Biochemist: What surface does this nanobody cover on the Sphingomonas RelE/ParE family toxin, from a type II toxin-antitoxin system?

The target is: MHTVIETNAYLRAAKLAGVDDDERSAIVDLIAENPEAGDIMPGCGGARKLRVAREGGGKSGGYRVVTYFAGEAFPVFLLTVFPKNVKTNLTKDEQNTFAGACKRLTDGLGGR

The starting nanobody is: EVQLVESGGGLVQAGGSLRLSCVASGIILILDGMAWYRQPPGNERDWVATIIIGITYYADSVKGRFTVSRDNAKNTLYLQMNSLEPEDTATYYCWDENHEIWGQGTLVTVSS

The two are predicted to dock like this:
């Protein structure tokens, strides 16, 4: 089981997306047990996008959780979360934003 | 020192447009969730819009009229305000989710 960090930006995104406390706990548990869950986002510096379904018929849709796992020496960071249909494609600027965020997280931890 | 400085406010007639800027110094906007809030005269601050790593969210009262964006090369957050109404009159603040800091505010006055 790996350490998972919910960033302040992630917590705000979760509130805006309607992720409740039970869902937050389930997402943390899932990622703590499998830090490499999801698919690598091309051009995003190693960030991954994980699809998280909701139990209860599927009409509420699911979430996309964006994570970053730099390696076993680091915690897994939850960067953001959004409802299934909010974002389908990333622009180059958005890809670069994720890459920069991932680099800053690794550098910040390594610099200490 | 981490600071946010808003600009671009002013007097505009109803139906007009303004673009607000929030320039960050000492921080990297790439890593931060950023938001715009507004405080009408004599009232509390109300949430307007949030951007979290390329994903945008808006209060119902401004959807379709306001657009938040960021330019990471300039460390600048923008709020494009179109179809302004007198009820949009307020001091507008930017907010950094990660550092939990406010800017000084920029006054927008919309006359009928």
């Amino acid at each position: 089981m790996h350490t998972v960090i919910e960033t302040n930006a992630y917590l705000r995104a979760a509130k805006l997306a309607g992720v409740d406390d039970d869902e937050r706990s389930a997402i943390v548990d899932l990622i703590a047990e499998n830090p490499e869950a999801g698919d690598i986002m091309p051009g995003c510096g190693g960030a991954r996008k994980l699809r998280v379904a909701r139990e209860g018929g599927g009409k509420s849709g699911g979430y996309r959780v964006v994570t970053y796992f730099a390696g076993e020496a680091f915690p897994v960071f939850l960067l953001t979360v959004f409802p299934k249909n909010v974002k389908t494609n990333l622009t180059k600027d958005e890809q670069n934003t994720f890459a920069g965020a991932c680099k800053r997280l690794t550098d910040g931890l390594g610099g200490r | 020192e981490v600071q946010l400085v808003e600009s671009g406010g002013g007097l505009v007639q109803a139906g007009g447009s303004l673009r607000l800027s929030c320039v960050a110094s000492g921080i990297i906007l790439i890593l931060d969730g950023m938001a715009w809030y507004r405080q009408p005269p004599g009232n509390e601050r109300d949430w307007v819009a949030t951007i979290i790593i390329g994903i945008t969210y808006y209060a119902d009262s401004v959807k379709g009229r306001f657009t938040v964006s960021r330019d990471n090369a300039k460390n600048t957050l923008y709020l494009q305000m179109n179809s302004l109404e007198p009820e949009d009159t307020a001091t507008y603040y930017c907010w950094d989710e990660n550092h939990e800091i406010w800017g000084q505010g920029t006054l927008v006055t919309v006359s009928s």

Structural biologist: Mainly helices near both ends of the toxin's chain, plus a strand and nearby loops. All structures and binding effects here are computed, not measured. Numbering is sequential along each chain, without an antibody scheme.

Biochemist: Does N98->L, in CDR3, make a better or a worse binder?

Structural biologist: N98 only grazes target N8 and A9. Predicted binding stays comparable. Leucine rests against target N8 to no evident benefit, so the start remains our working design.

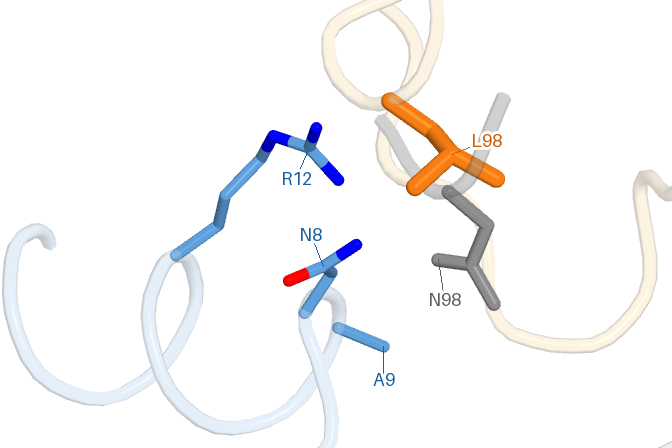
N98->L beside target N8, A9 and R12, with the old side chain gray, the new one orange and target residues blue. The close-ups each come from a single predicted structure, whose polar contacts are dashed; some don't hold up in repeat predictions, and the text doesn't count them.

Biochemist: Would G54->Y, in CDR2, tighten or loosen the grip?

Structural biologist: The glycine hardly reaches target K87 and E94. The change is predicted to tighten the grip greatly, and it joins the working design. Tyrosine lies against target L90 and E94, probably covering surface that glycine leaves bare. Binder I30, I53 and N72 also gain contacts, while I55 loses target K87.

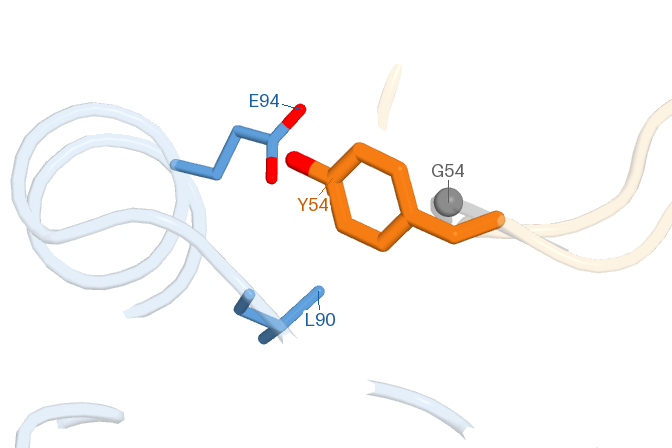
G54->Y with target L90 and E94.

Biochemist: Should L31->P, in CDR1, go into affinity maturation?

Structural biologist: L31 touches target A101 and L105. The prediction says no, as binding seems to suffer. Proline keeps only the A101 contact, perhaps lacking the reach for this hydrophobic patch.

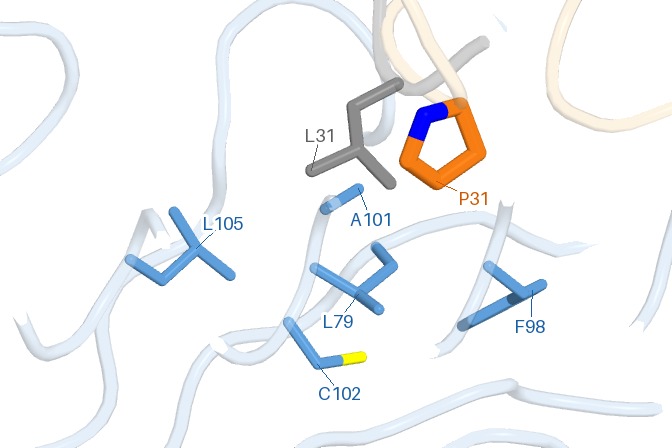
L31->P with target L79, F98, A101, C102 and L105.

Biochemist: Is binding worse or better with N98->F?

Structural biologist: In the working design, N98 now hydrogen-bonds to target N8 and the backbone of A9. Predicted binding is far worse. Phenylalanine touches N8 but makes neither bond. Leucine may have been tolerated because the starting design has no such bonds to lose.

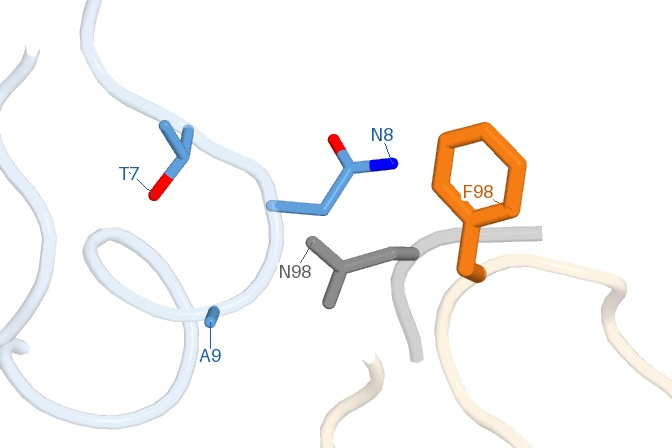
N98->F with target T7, N8 and A9.

Biochemist: Does G33->D, in CDR1, give a better or a worse binder?

Structural biologist: G33 just brushes target A9. The variant is modelled as a much worse binder. It has no reliable placement, so I can only suspect that a charged side chain lacks room here.

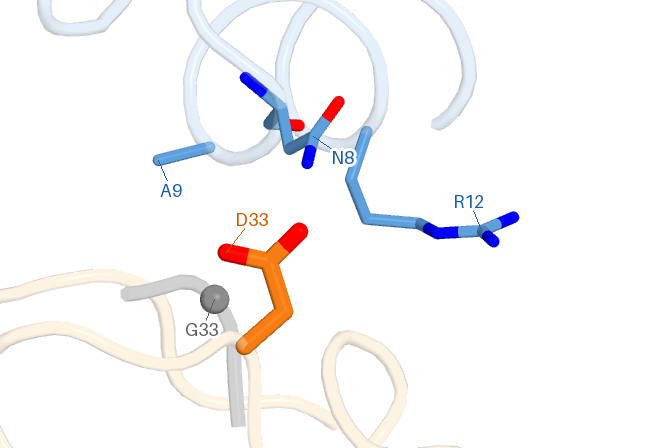
G33->D with target N8, A9 and R12.

Biochemist: Would I28->L, in CDR1, tighten or loosen the hold?

Structural biologist: I28 leans on R104, in a target helix. Likely neither, by the prediction. Leucine makes the same contact, plausibly because its size and character are similar. Isoleucine stays.

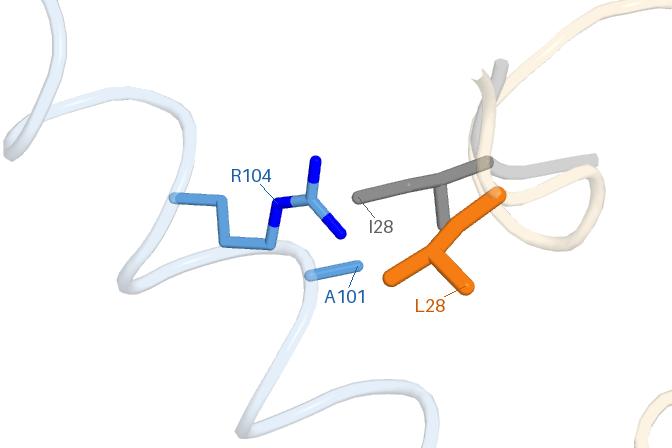
I28->L with target A101 and R104.

Biochemist: Does Y57->F, in CDR2, belong in the maturation round?

Structural biologist: Y57 sits against target L16. No, the change is expected to undermine binding. Phenylalanine still meets L16, so the hydroxyl seems useful. It bonds to the backbone of target V81 in the starting design, but the current contacts don't explain the loss.

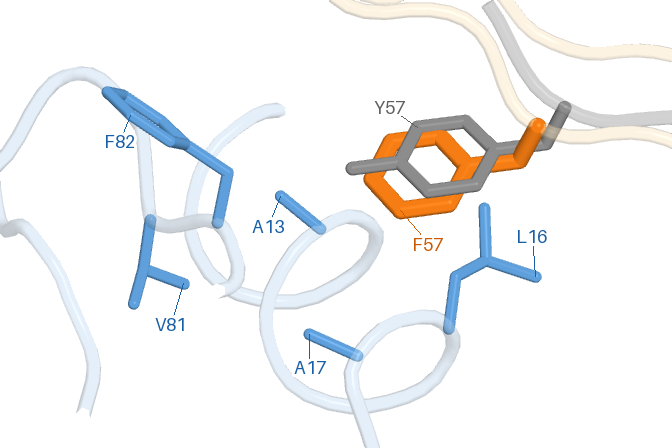
Y57->F with target A13, L16, A17, V81 and F82.

Biochemist: Is binding worse or better with I53->F, in CDR2?

Structural biologist: I53 contacts target T80 and F98. Computed binding is better, so the working design now carries G54->Y/I53->F. Phenylalanine keeps both contacts and reaches target L90, probably filling this largely hydrophobic site more completely. Binder Y54 also gains a hydrogen bond to target E94, and binder N98 one to the backbone of target N8, though a few packing contacts go elsewhere.

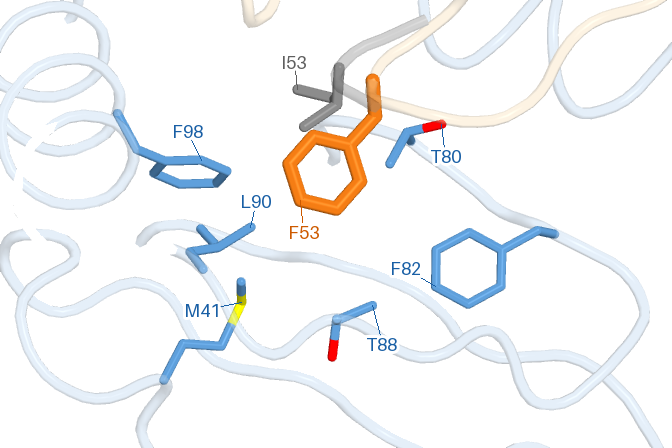
I53->F with target M41, T80, F82, T88, L90 and F98.

Biochemist: Does Y54->V turn this into a better or a worse binder?

Structural biologist: Y54 has its contacts with target L90 and E94, including that hydrogen bond. The prediction is a far worse binder. Valine touches target K87, E94 and F98 but loses L90 and the bond, suggesting that tyrosine's length and polar tip matter.

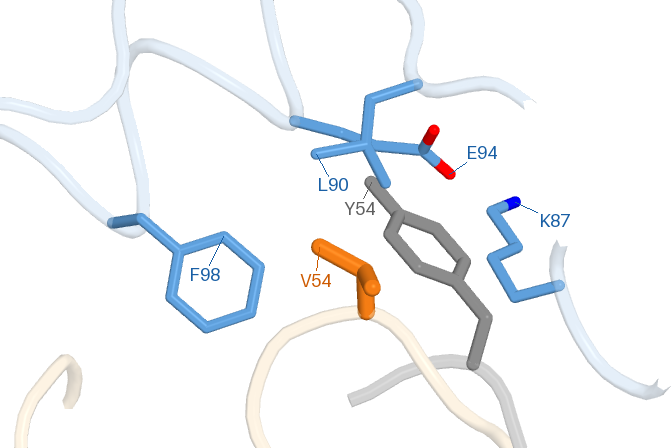
Y54->V with target K87, L90, E94 and F98.

Biochemist: Would N98->P tighten or loosen the grip?

Structural biologist: N98 bonds to the backbone of target N8 and A9. The modelled grip loosens sharply. Proline merely touches N8, and its inability to donate hydrogen bonds is a likely cause.

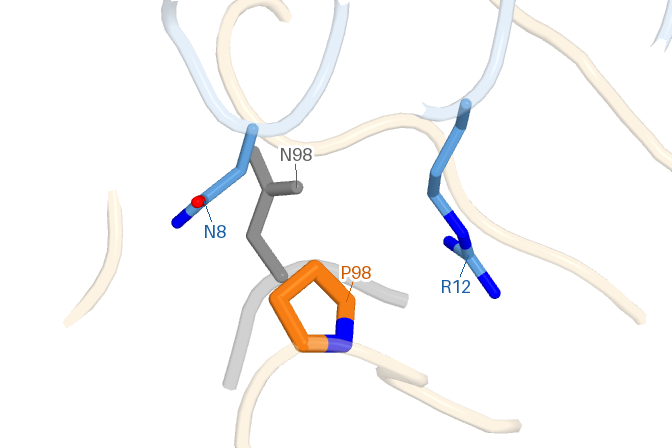
N98->P with target N8 and R12, the old binder superimposed on the new pose.

Biochemist: Should E97->D, in CDR3, go forward?

Structural biologist: E97 lies against target N8 and R12, forming a salt bridge with R12 and bonding to N8 through its own backbone. No, predicted binding falls steeply. Aspartate retains all those interactions, though binder W47 loses target L16. The shorter side chain may shift the binder, but the contacts hardly explain so large a drop.

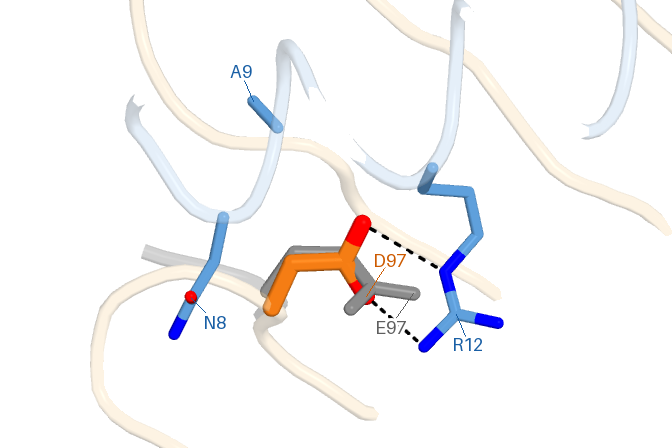
E97->D with target N8, A9 and R12.

Biochemist: Is binding worse or better with F53->M?

Structural biologist: F53 nestles among target T80, L90 and F98. Binding is predicted to be worse. Methionine trades L90 for target V66, and binder Y54 loses its hydrogen bond. A broad, rigid ring probably fits better than a flexible chain.

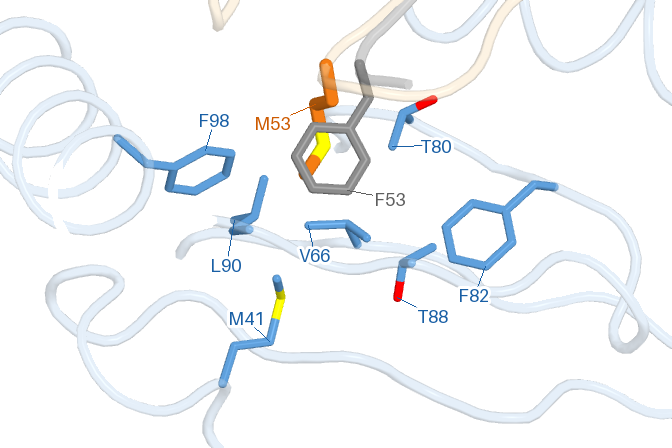
F53->M with target residues including V66, T80, L90 and F98.

Biochemist: Would Y57->N make a better or a worse binder?

Structural biologist: Y57 still rests on target L16. A much worse one is expected, and no dependable arrangement of the complex emerges. Given phenylalanine's milder penalty, the ring probably contributes as well as the hydroxyl.

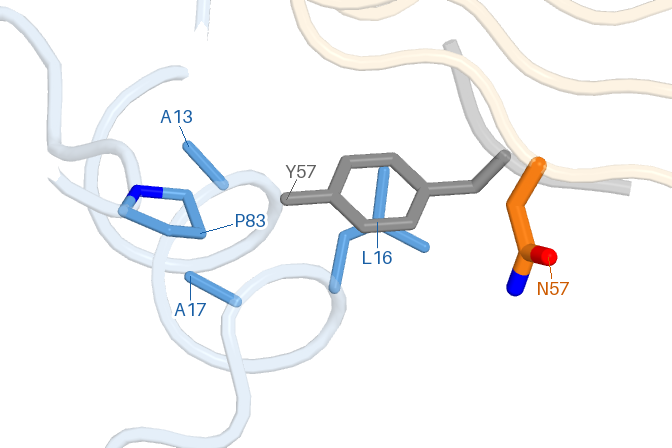
Y57->N with target A13, L16, A17 and P83.

Biochemist: Does E97->W tighten or loosen the hold?

Structural biologist: E97 touches target N8 and pairs with the charge of target R12. The computed hold loosens. Tryptophan keeps the packing and backbone bond but loses the salt bridge, and binder W47 again leaves target L16. Charge alone can't be the explanation, since aspartate fares worse still.

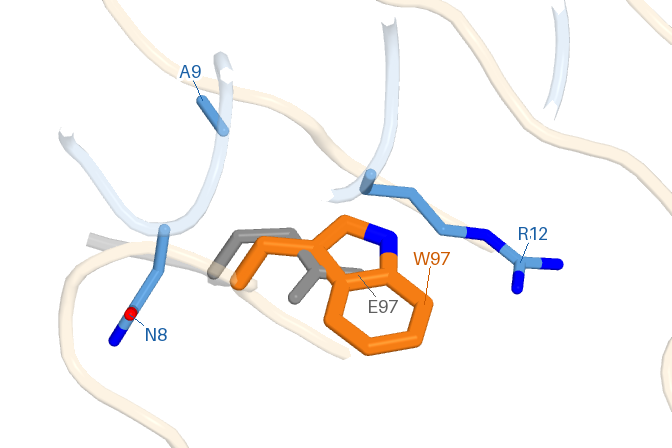
E97->W with target N8, A9 and R12.

Biochemist: Should N98->H enter the maturation round?

Structural biologist: N98 holds the main chain of target N8 and A9. No, the change is predicted to undermine binding badly. Histidine bonds only through its own backbone, to N8. Polarity apparently isn't enough without asparagine's geometry.

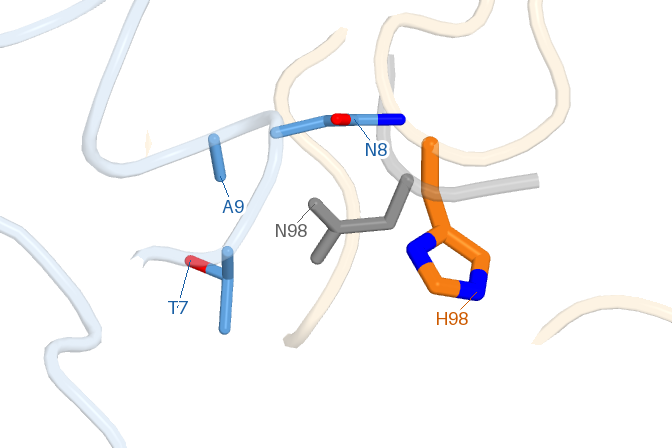
N98->H with target T7, N8 and A9.

Biochemist: Is binding worse or better with T50->Y, in CDR2?

Structural biologist: T50 abuts target L16. Modelled binding is far worse. The binder's position becomes uncertain, possibly because tyrosine is too bulky to fit against this helix.

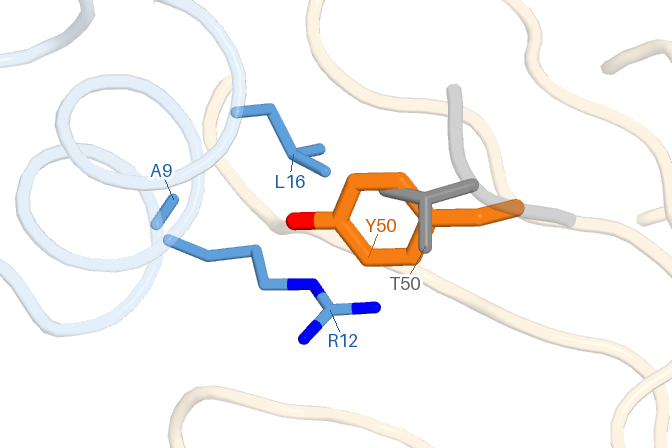
T50->Y with target A9, R12 and L16.

Biochemist: Does I52->Y, in CDR2, yield a better or a worse binder?

Structural biologist: I52 fits against target R12 and A13. The variant is predicted to be a far worse binder. There is no trustworthy structure to inspect, but crowding against the same helix is plausible.

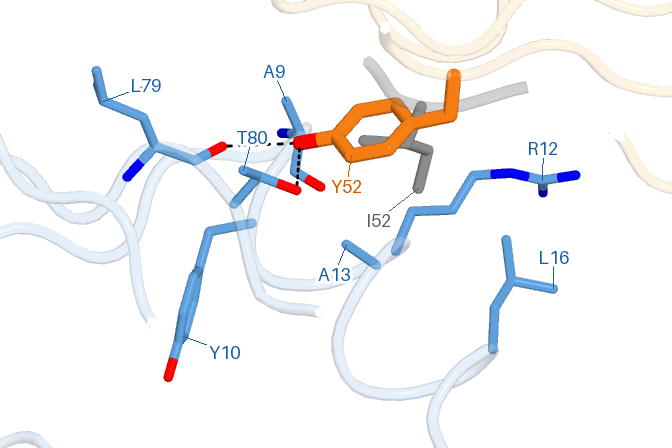
I52->Y with target residues including A9, R12, A13 and L16.

Biochemist: Would E100->Y, in CDR3, tighten or loosen the grip?

Structural biologist: E100 hydrogen-bonds to target N8. The predicted grip loosens greatly. Tyrosine also bonds to N8, but binder E97 loses its packing there and binder N98 its bond to that residue's backbone. The ring may be disturbing its neighbours.

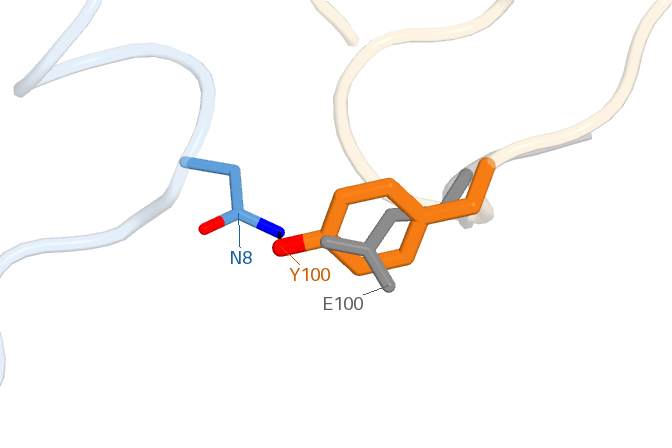
E100->Y with target N8.

Biochemist: Which design comes out best overall?

Structural biologist: The one carrying I53->F/G54->Y, predicted to bind far better than the start, with a confidently modelled interface.

Its sequence is: EVQLVESGGGLVQAGGSLRLSCVASGIILILDGMAWYRQPPGNERDWVATIIFYITYYADSVKGRFTVSRDNAKNTLYLQMNSLEPEDTATYYCWDENHEIWGQGTLVTVSS

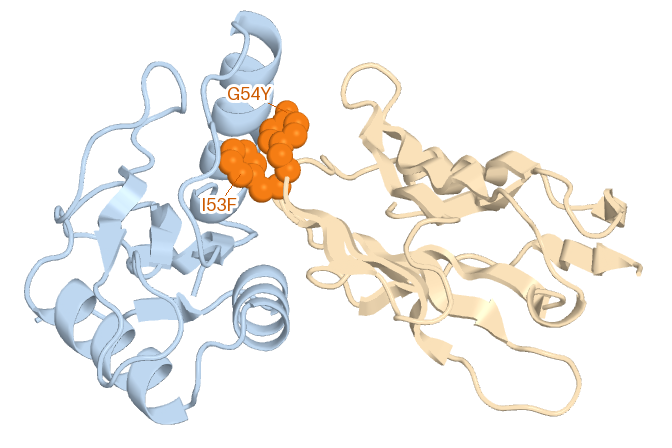
The whole final complex, with the target pale blue, the binder pale orange and the I53->F/G54->Y side chains as orange spheres.

Biochemist: So what does this target want from a binder?

Structural biologist: The predictions favor two aromatic residues in CDR2: phenylalanine at 53, among target T80, L90 and F98, and tyrosine at 54, covering target L90 and bonding to E94. They favor aliphatic side chains at binder 28 and 31, which join I30 along the target helix spanning T97 to R104, and tyrosine at binder 57 beside target L16.

Around target N8, A9 and R12, they favor a precise polar fit from binder E97, N98 and E100, where even shortening glutamate 97 is costly. They disfavor proline at binder 31 or 98, aspartate in place of G33, and tyrosine's bulk in place of T50 or I52.